Substitutions in a minibinder against a Pseudomonas integrase

An arginine projected from a helix at the binding site of the target, a Pseudomonas integrase, and met two acidic side chains of the starting 94-residue minibinder. All structures and outcomes described here were predicted by computation, and none was measured.

Target sequence: MALVGRRDGRNFDYGRQLSYAGPQALKDMFGGGHYGTVRAHCDRWLVFVKWCRSEEGPGVNDTRKIERQVLTNYVAHLRCLVERGGLAISTAQNRLSSVNRTIAVLPQPQLLADL

Starting binder: MTRDERRFYRLARRIVRQLPPSDQRLARELASSSSPDEDGLFDIYNAIIFVVMYRGLPRAWPKRSDLDELRRIFVDALRRRRRRRRRRRARRRA

Structure prediction before any mutation:
Amino acid sequence: MALVGRRDGRNFDYGRQLSYAGPQALKDMFGGGHYGTVRAHCDRWLVFVKWCRSEEGPGVNDTRKIERQVLTNYVAHLRCLVERGGLAISTAQNRLSSVNRTIAVLPQPQLLADL
Amino acid sequence: MTRDERRFYRLARRIVRQLPPSDQRLARELASSSSPDEDGLFDIYNAIIFVVMYRGLPRAWPKRSDLDELRRIFVDALRRRRRRRRRRRARRRA
């Protein structure tokens, strides 16, 4: 009895957990080096992950469950912060940019990358 | 500049011209703040998507087909960059 490639039933290169999968995908995208840029993207991704777990978030921690509505709600959250003076608009854009870059390189249904 | 990049910039200009004037200025400001480590195409794409999403208009306009094509080129560019980096890493090991 030999089992090959059956763990979790899917091959998501980086696993399902958002806090692990995102940083791994970002590191792979830059191919080593670019440490400051990779760290900046990872930091912004982890801010998104923290929101996902928060009271205001969707309770999502699985890469397969980042549907379009999750991203739409995240943008609404960022907009609210900007409108209330709690976040510069350029910071909000950078956060979304890092999320978009990460999702584009994660193994995922095509619909999740369609913003 | 490649054919896809030229098409990307044509689409980007078309989309931006359809925005209200204040949103056109915002998109240009956000796109012009590129990091030297990043491709300007990536910064332009993300500036446009942010402005569109910030207005809450994913269904309203610009034309959905234009946004889909912009996104396709963006994703393809990222995936090409990842492939090139993987090939470079493989050559260094050889």
């Amino acid at each position: 009895m030999a089992l090959v490639g059956r763990r979790d039933g899917r091959n998501f290169d980086y696993g399902r957990q958002l806090s692990y999968a995102g940083p791994q995908a970002l590191k792979d995208m830059f191919g080593g080096g670019h440490y400051g840029t990779v760290r900046a993207h990872c930091d912004r991704w982890l801010v998104f992950v923290k929101w996902c777990r928060s009271e205001e978030g969707p309770g999502v921690n699985d890469t397969r469950k980042i549907e379009r509505q999750v991203l739409t709600n995240y943008v609404a959250h960022l907009r609210c912060l900007v409108e209330r003076g709690g976040l510069a608009i350029s910071t909000a854009q950078n956060r979304l940019s890092s999320v978009n870059r990460t999702i584009a390189v994660l193994p995922q249904p095509q619909l999740l990358a369609d913003l | 500049m490649t054919r896809d990049e030229r098409r990307f910039y044509r689409l980007a200009r078309r989309i931006v011209r359809q925005l209200p004037p204040s949103d056109q200025r915002l998109a240009r400001e956000l796109a012009s703040s590129s990091s030297p480590d990043e491709d300007g195409l990536f910064d332009i794409y993300n500036a446009i998507i942010f402005v569109v999403m910030y207005r809450g208009l994913p269904r309203a306009w610009p034309k959905r087909s234009d946004l889909d094509e912009l996104r396709r080129i963006f994703v393809d560019a990222l995936r090409r960059r990842r492939r090139r980096r993987r090939r470079r890493r493989a050559r260094r090991r050889a």

That arginine, target Arg101, paired with binder Glu38 and Asp43. The binder's third helix continued toward target Leu96, Ile89 and Val75, while its fourth reached target Asp28 and Met29. Each mutant was made from, and compared with, the best design so far, called the template.

The first mutant, P62D with K63I and D66E, ranked far worse. None of these binder residues, in a loop and early in helix 4, had held a steady target contact, yet the mutant could not be placed with confidence. The contacts offered no explanation.

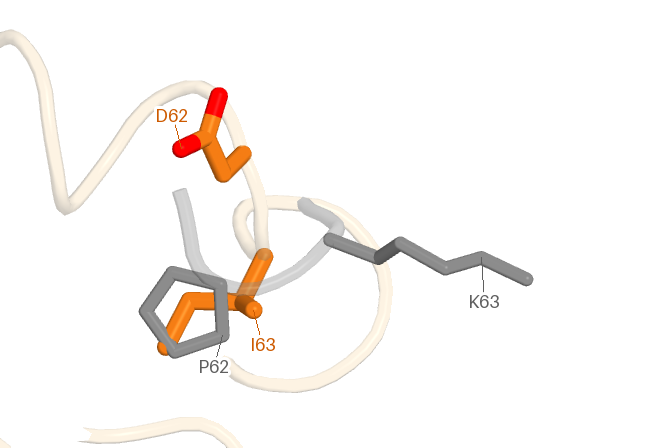
P62D and K63I overlaid on the template's pose, with old side chains gray and new ones orange; target residues, blue in close-ups, are too distant to appear. These views use one predicted model apiece and draw its polar contacts as dashes; the description keeps to bonds found in a majority of the models.

E38T alone was predicted to be severely damaging. The loop glutamate had hydrogen-bonded to target His41 and formed a salt bridge with target Arg101, and with threonine no reliable pose emerged. A short, neutral side chain probably could not reach these partners.

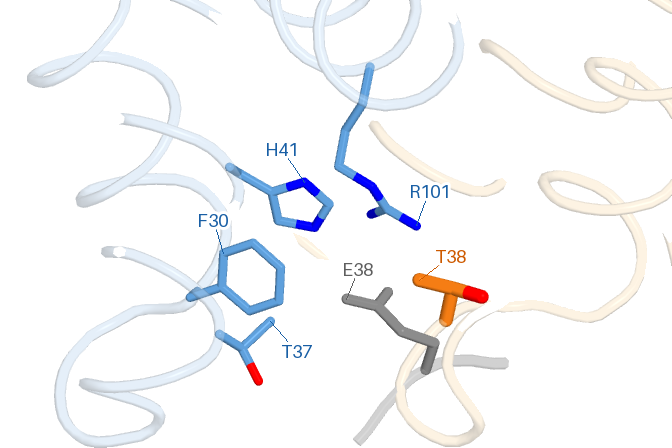
E38T beside target Phe30, Thr37, His41 and Arg101.

I49D with R85I was expected to give a weaker binder, and its placement was uncertain. Ile49 in helix 3 had only grazed target Asn100 and Leu115, whereas Arg85 in helix 4 had hydrogen-bonded to target His34 and the Met29 backbone. Either losing those bonds or putting a charge in place of isoleucine could have been responsible.

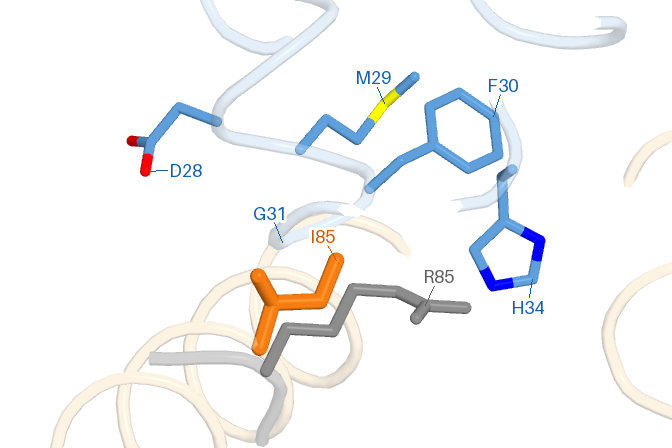
R85I overlaid on the template's pose, with target Asp28, Met29, Phe30, Gly31 and His34.

Together, F50Y, M53Q and D68N were predicted to destabilize the complex greatly, leaving no dependable pose. In helix 3, Phe50 had sat among target Ile89, Ala92, Gln93 and Leu96, and Met53 against target Val75. Added polarity on this largely nonpolar surface seemed a likelier cause than removing binder Asp68 from beside the like-charged target Asp114, though the substitutions were not separated.

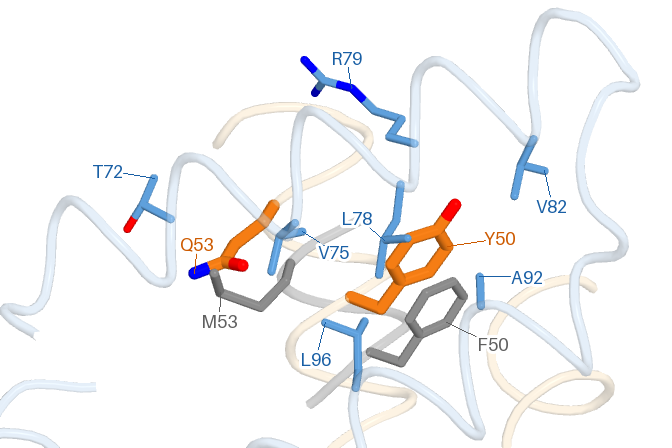
F50Y and M53Q near target Val75, Arg79, Ala92 and Leu96.

R82M with R85N, both in helix 4, ranked better and became the template. Met82 gave up the arginine's hydrogen bond to the target Val105 backbone but nestled against target Phe12, Asp28, Met29 and Val105. Asn85 bonded to the backbone of target Asp28 as well as Met29, and binder Leu78 gained contact with target Val105. Methionine plausibly suited its mostly hydrophobic neighbors, although either substitution could have supplied the gain.

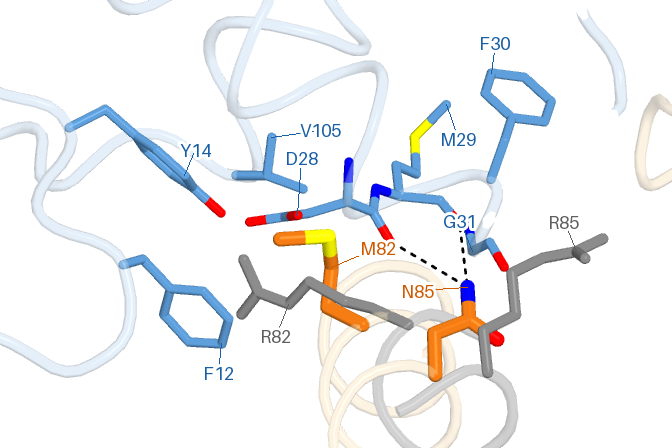
R82M and R85N among target Phe12, Asp28, Met29, Gly31 and Val105.

M53V was predicted to be damaging. Valine still touched target Val75, but the position's backbone hydrogen bond to target Arg79 disappeared, as did links from helix 4 to target Ala104 and Asp28. A short, beta-branched residue may have fitted this helical position poorly.

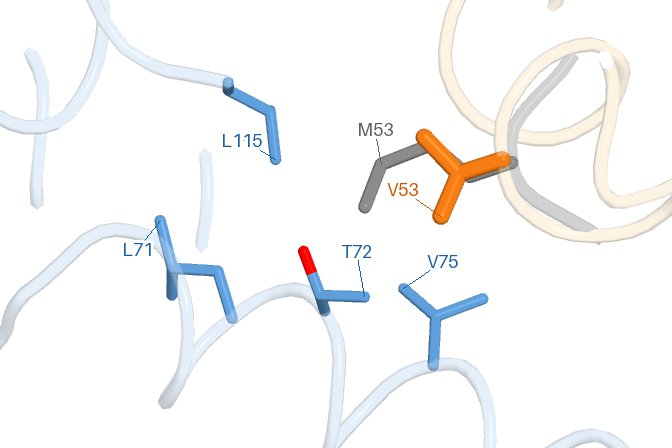
M53V facing target Leu71, Thr72, Val75 and Leu115.

I49L with M53L was predicted to be tolerated, ranking about level, and the template was kept. Binder Leu53 preserved methionine's contacts with target Val75 and Arg79, while Leu49 stayed at the fringe of the interface. Leucine, nonpolar and comfortable in helices, appeared an adequate replacement.

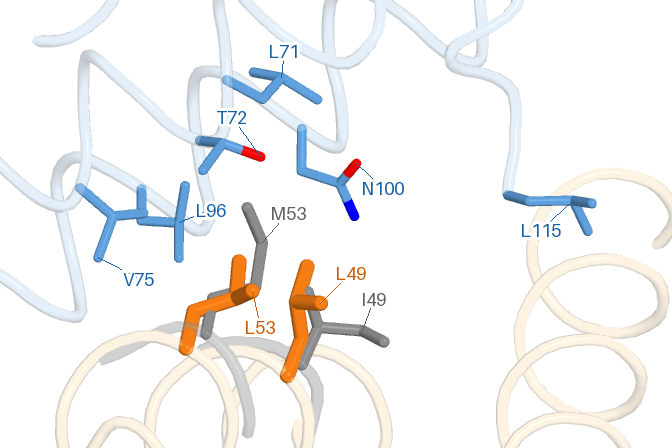
M53L and I49L with target Leu71, Val75, Leu96, Asn100 and Leu115.

The mutant carrying S34V, E38G and N85R ranked worse. Binder position 34 made no lasting contact either way, but Gly38 lost the bonds to target His41 and Arg101. Restored Arg85 held the backbone of target Met29 but not Asp28. The result agreed with E38T in suggesting a need for glutamate, without isolating it.

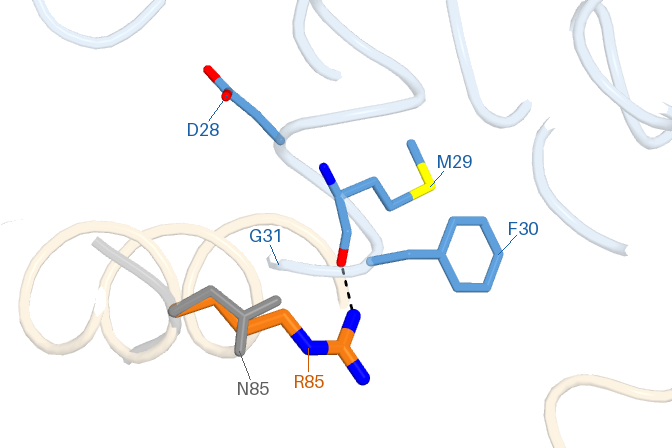
N85R alongside target Asp28, Met29, Phe30 and Gly31.

A much weaker binder was expected from D43G, Y54K and L67K, for which no trustworthy pose was found. Binder Asp43 had paired with target Arg101, and Tyr54 had lain against target Arg79, Val82 and Ile89, where lysine might have been repelled by the arginine. Glycine in helix 3, or a charge replacing the noncontacting Leu67 in helix 4, could also have unsettled the fold.

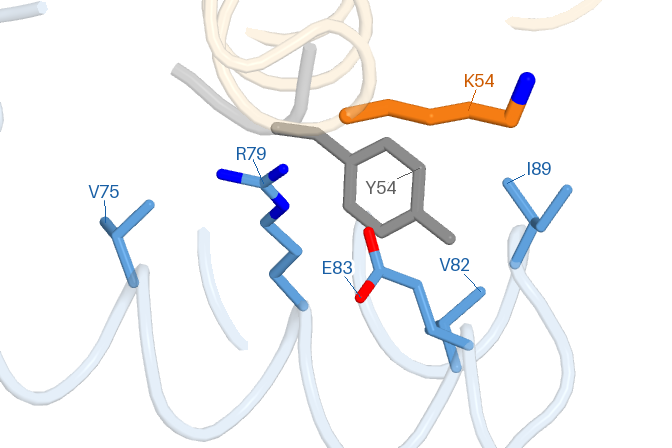
Y54K near target Val75, Arg79, Val82, Glu83 and Ile89.

N46D with A47V, in helix 3, was predicted to be advantageous, and both were carried forward. Asp46 traded hydrogen bonds to target Ser97 and Asn100 for a salt bridge with target Arg101. Val47, like alanine, only brushed target Gln93. Binder Met53 also reached target Leu71 while losing its backbone bond to target Arg79. The new charge pair may have helped, but its share was not isolated.

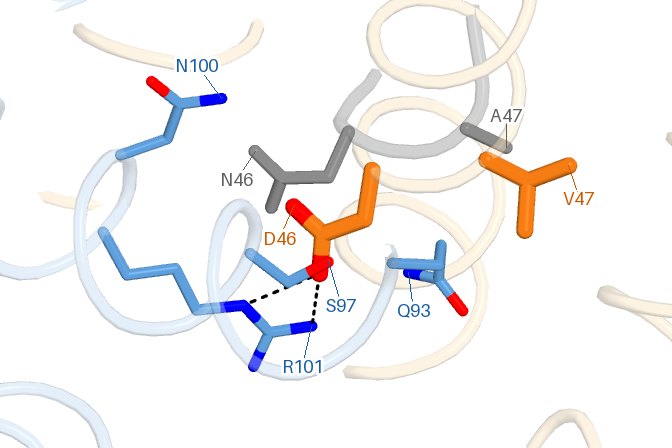
N46D and A47V opposite target Gln93, Ser97, Asn100 and Arg101.

R81E left the ranking essentially unchanged and was not adopted. The helix 4 arginine had hydrogen-bonded to the target Met29 backbone, whereas glutamate scarcely reached that residue. The bond was apparently dispensable.

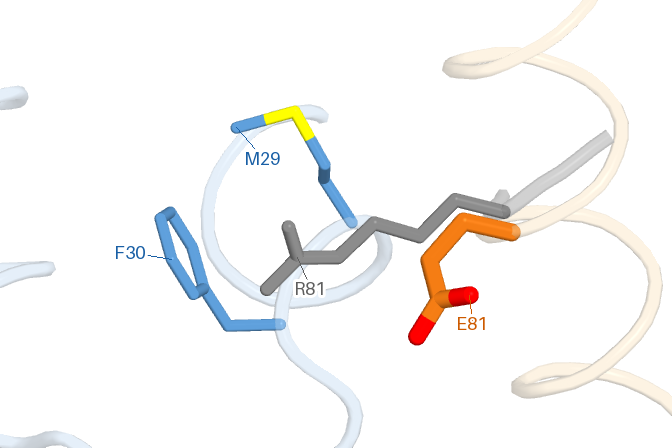
R81E next to target Met29 and Phe30.

D43N was predicted to stabilize the complex and entered the template. In helix 3, the salt bridge to target Arg101 became a hydrogen bond. Nearby, binder Asp37 gained a bond to target Thr37, and binder Glu38 engaged target Phe30 and His41. With Glu38 and Asp46 already supplying negative charge, a neutral amide perhaps eased crowding among the binder's acids and let the loop settle.

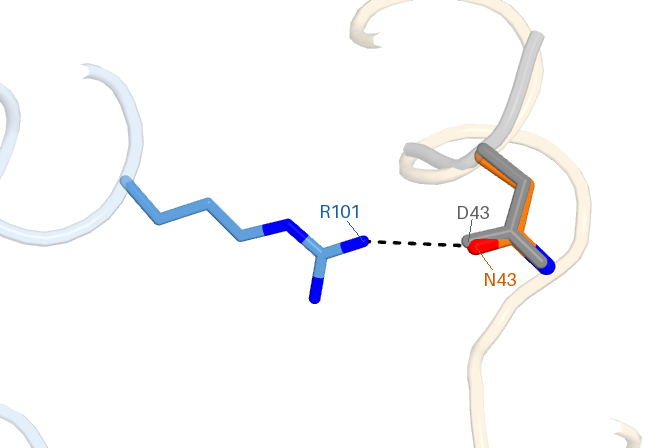
D43N with target Arg101.

Combining D46T, M53F and R64I ranked far worse. Binder Thr46 lost the salt bridge to target Arg101, Phe53 retained only target Val75, and Ile64 could not replace arginine's hydrogen bonds to the target backbone at Asp114 and Leu115. Binder Asn43 and Phe74 also let go of target Arg101. The rigid ring at position 53 may have fitted badly, but every substituted site lost something.

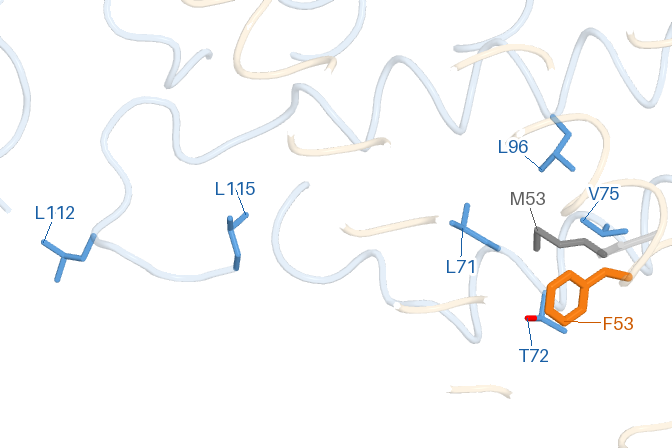
M53F among target Leu71, Val75, Leu96, Leu112 and Leu115.

F42Y with R86N was predicted to destabilize the complex. Tyr42 in helix 3 hardly met target Arg101, against which phenylalanine had rested, and Asn86 in helix 4 lost arginine's contact with target Gly9. The binder shifted, gaining a bond to target Ser97 but losing its loop bonds to target Thr37 and His41 and bringing its Asp68 near target Asp114. That rearrangement may have accounted for the decline.

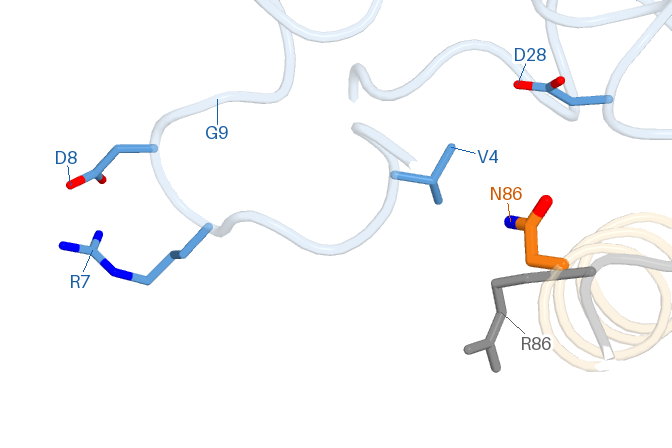
R86N near target Val4, Arg7, Asp8, Gly9 and Asp28.

R79A with R81K, in helix 4, was predicted to be tolerated without benefit, so the template stood. Ala79 lost the hydrogen bond to the target Ala104 backbone and touched target Arg10 instead, while Lys81 only skimmed target Met29 and Phe30. New contacts, including binder Arg86 against target Asp28, possibly offset the losses.

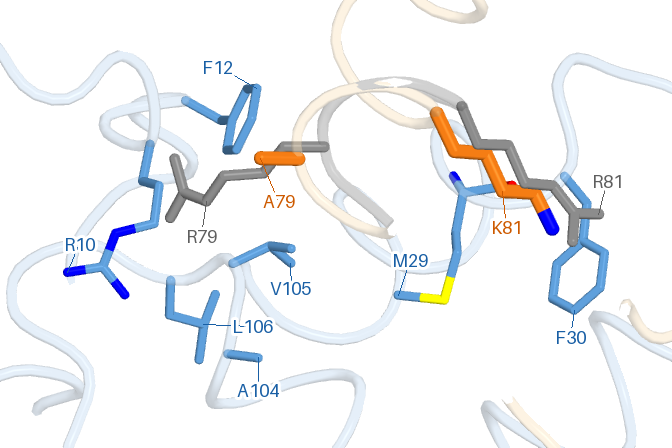
R79A and R81K with target Arg10, Met29, Phe30, Ala104 and Val105.

The mutant with F42A, D46N and M53L was expected to be a stronger binder and became the template. Ala42 largely withdrew from target Arg101, and Leu53 kept only target Val75. Restored Asn46 exchanged the salt bridge for a hydrogen bond to target Asn100 and a backbone bond with target Gln93. Binder Phe74 gained packing against target Asn100 and Ala104, although binder Leu78 and Asn85 gave up contacts. Removing the ring at position 42 may have let helix 4 reseat, but no single substitution could be credited.

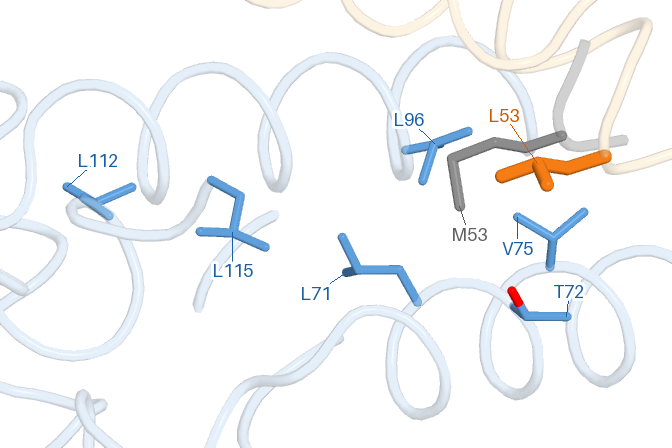
M53L facing target Leu71, Val75, Leu96, Leu112 and Leu115.

F50Q with R79H was predicted to be highly damaging. Binder Gln50 hydrogen-bonded to target Gln93 but no longer covered target Ile89 and Ala92. His79 kept the backbone bond to target Ala104 but not Leu106. Polar contacts appeared elsewhere, while the loop bonds to target Thr37 and His41 vanished. Since alanine had been tolerated at binder position 79, losing Phe50 seemed the likelier cause.

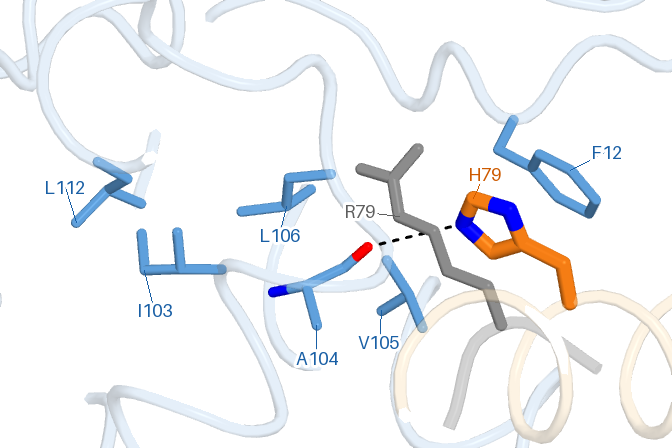
R79H beside target Phe12, Ala104, Val105 and Leu106.

N46Y with R81F ranked far worse. Binder Tyr46 lay across target Ser97, Asn100 and Arg101 without asparagine's hydrogen bonds, and Phe81 touched target Met29 but no longer Phe30. The pose moved, and binder Phe74 came away from target Asn100 and Arg101. Position 81 had accepted other changes, so tyrosine's bulk was the more probable, though unproven, cause.

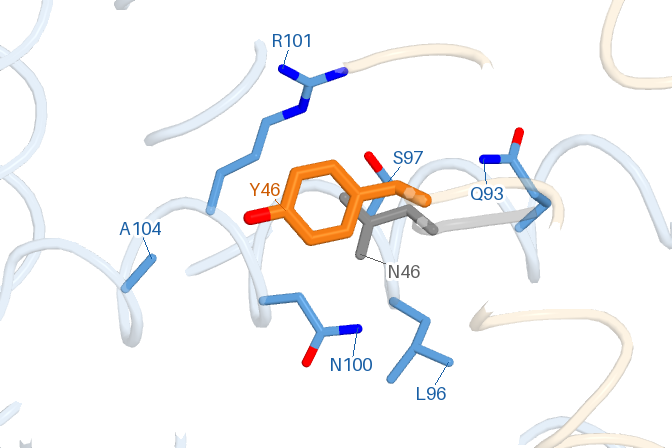
N46Y against target Gln93, Ser97, Asn100 and Arg101.

The best design overall was the template produced by F42A, D46N and M53L. It ranked far better than the start, had a confidently predicted interface, and carried F42A, D43N, A47V, M53L, R82M and R85N, with position 46 back at its original asparagine.

Final binder: MTRDERRFYRLARRIVRQLPPSDQRLARELASSSSPDEDGLANIYNVIIFVVLYRGLPRAWPKRSDLDELRRIFVDALRRRMRRNRRRRARRRA

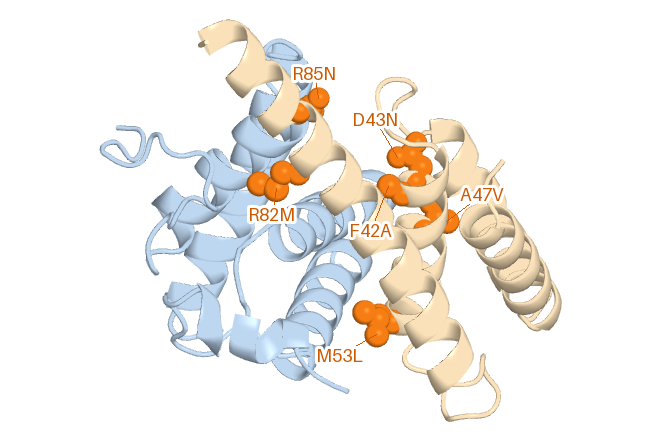
The final complex, with the target pale blue, the binder pale orange and side chains that differ from the start as orange spheres.

The predictions favored a binder with a hydrophobic face on helix 3: Phe50 against target Ile89, Ala92 and Leu96, leucine or methionine at position 53 against target Val75, and Tyr54 over target Arg79 and Val82. Around target Arg101 they favored a long acid at binder position 38, also reaching target His41, and a neutral amide at 43. Asparagine or aspartate suited position 46, and position 42 needed no ring. On helix 4, the preferred arrangement placed Phe74 on target Asn100, Arg101 and Ala104, Met82 against target Met29 and Val105, and Asn85 along the target backbone near Met29, while binder positions 79 and 81 were more permissive.

The predictions disfavored shortening binder Glu38 to a neutral residue and placing valine at position 53. On the less direct evidence of combined substitutions, they also argued against added polarity at 50, glutamine or phenylalanine at 53, lysine at 54, threonine or tyrosine at 46, and altering the turn into helix 4, even where it did not touch the target.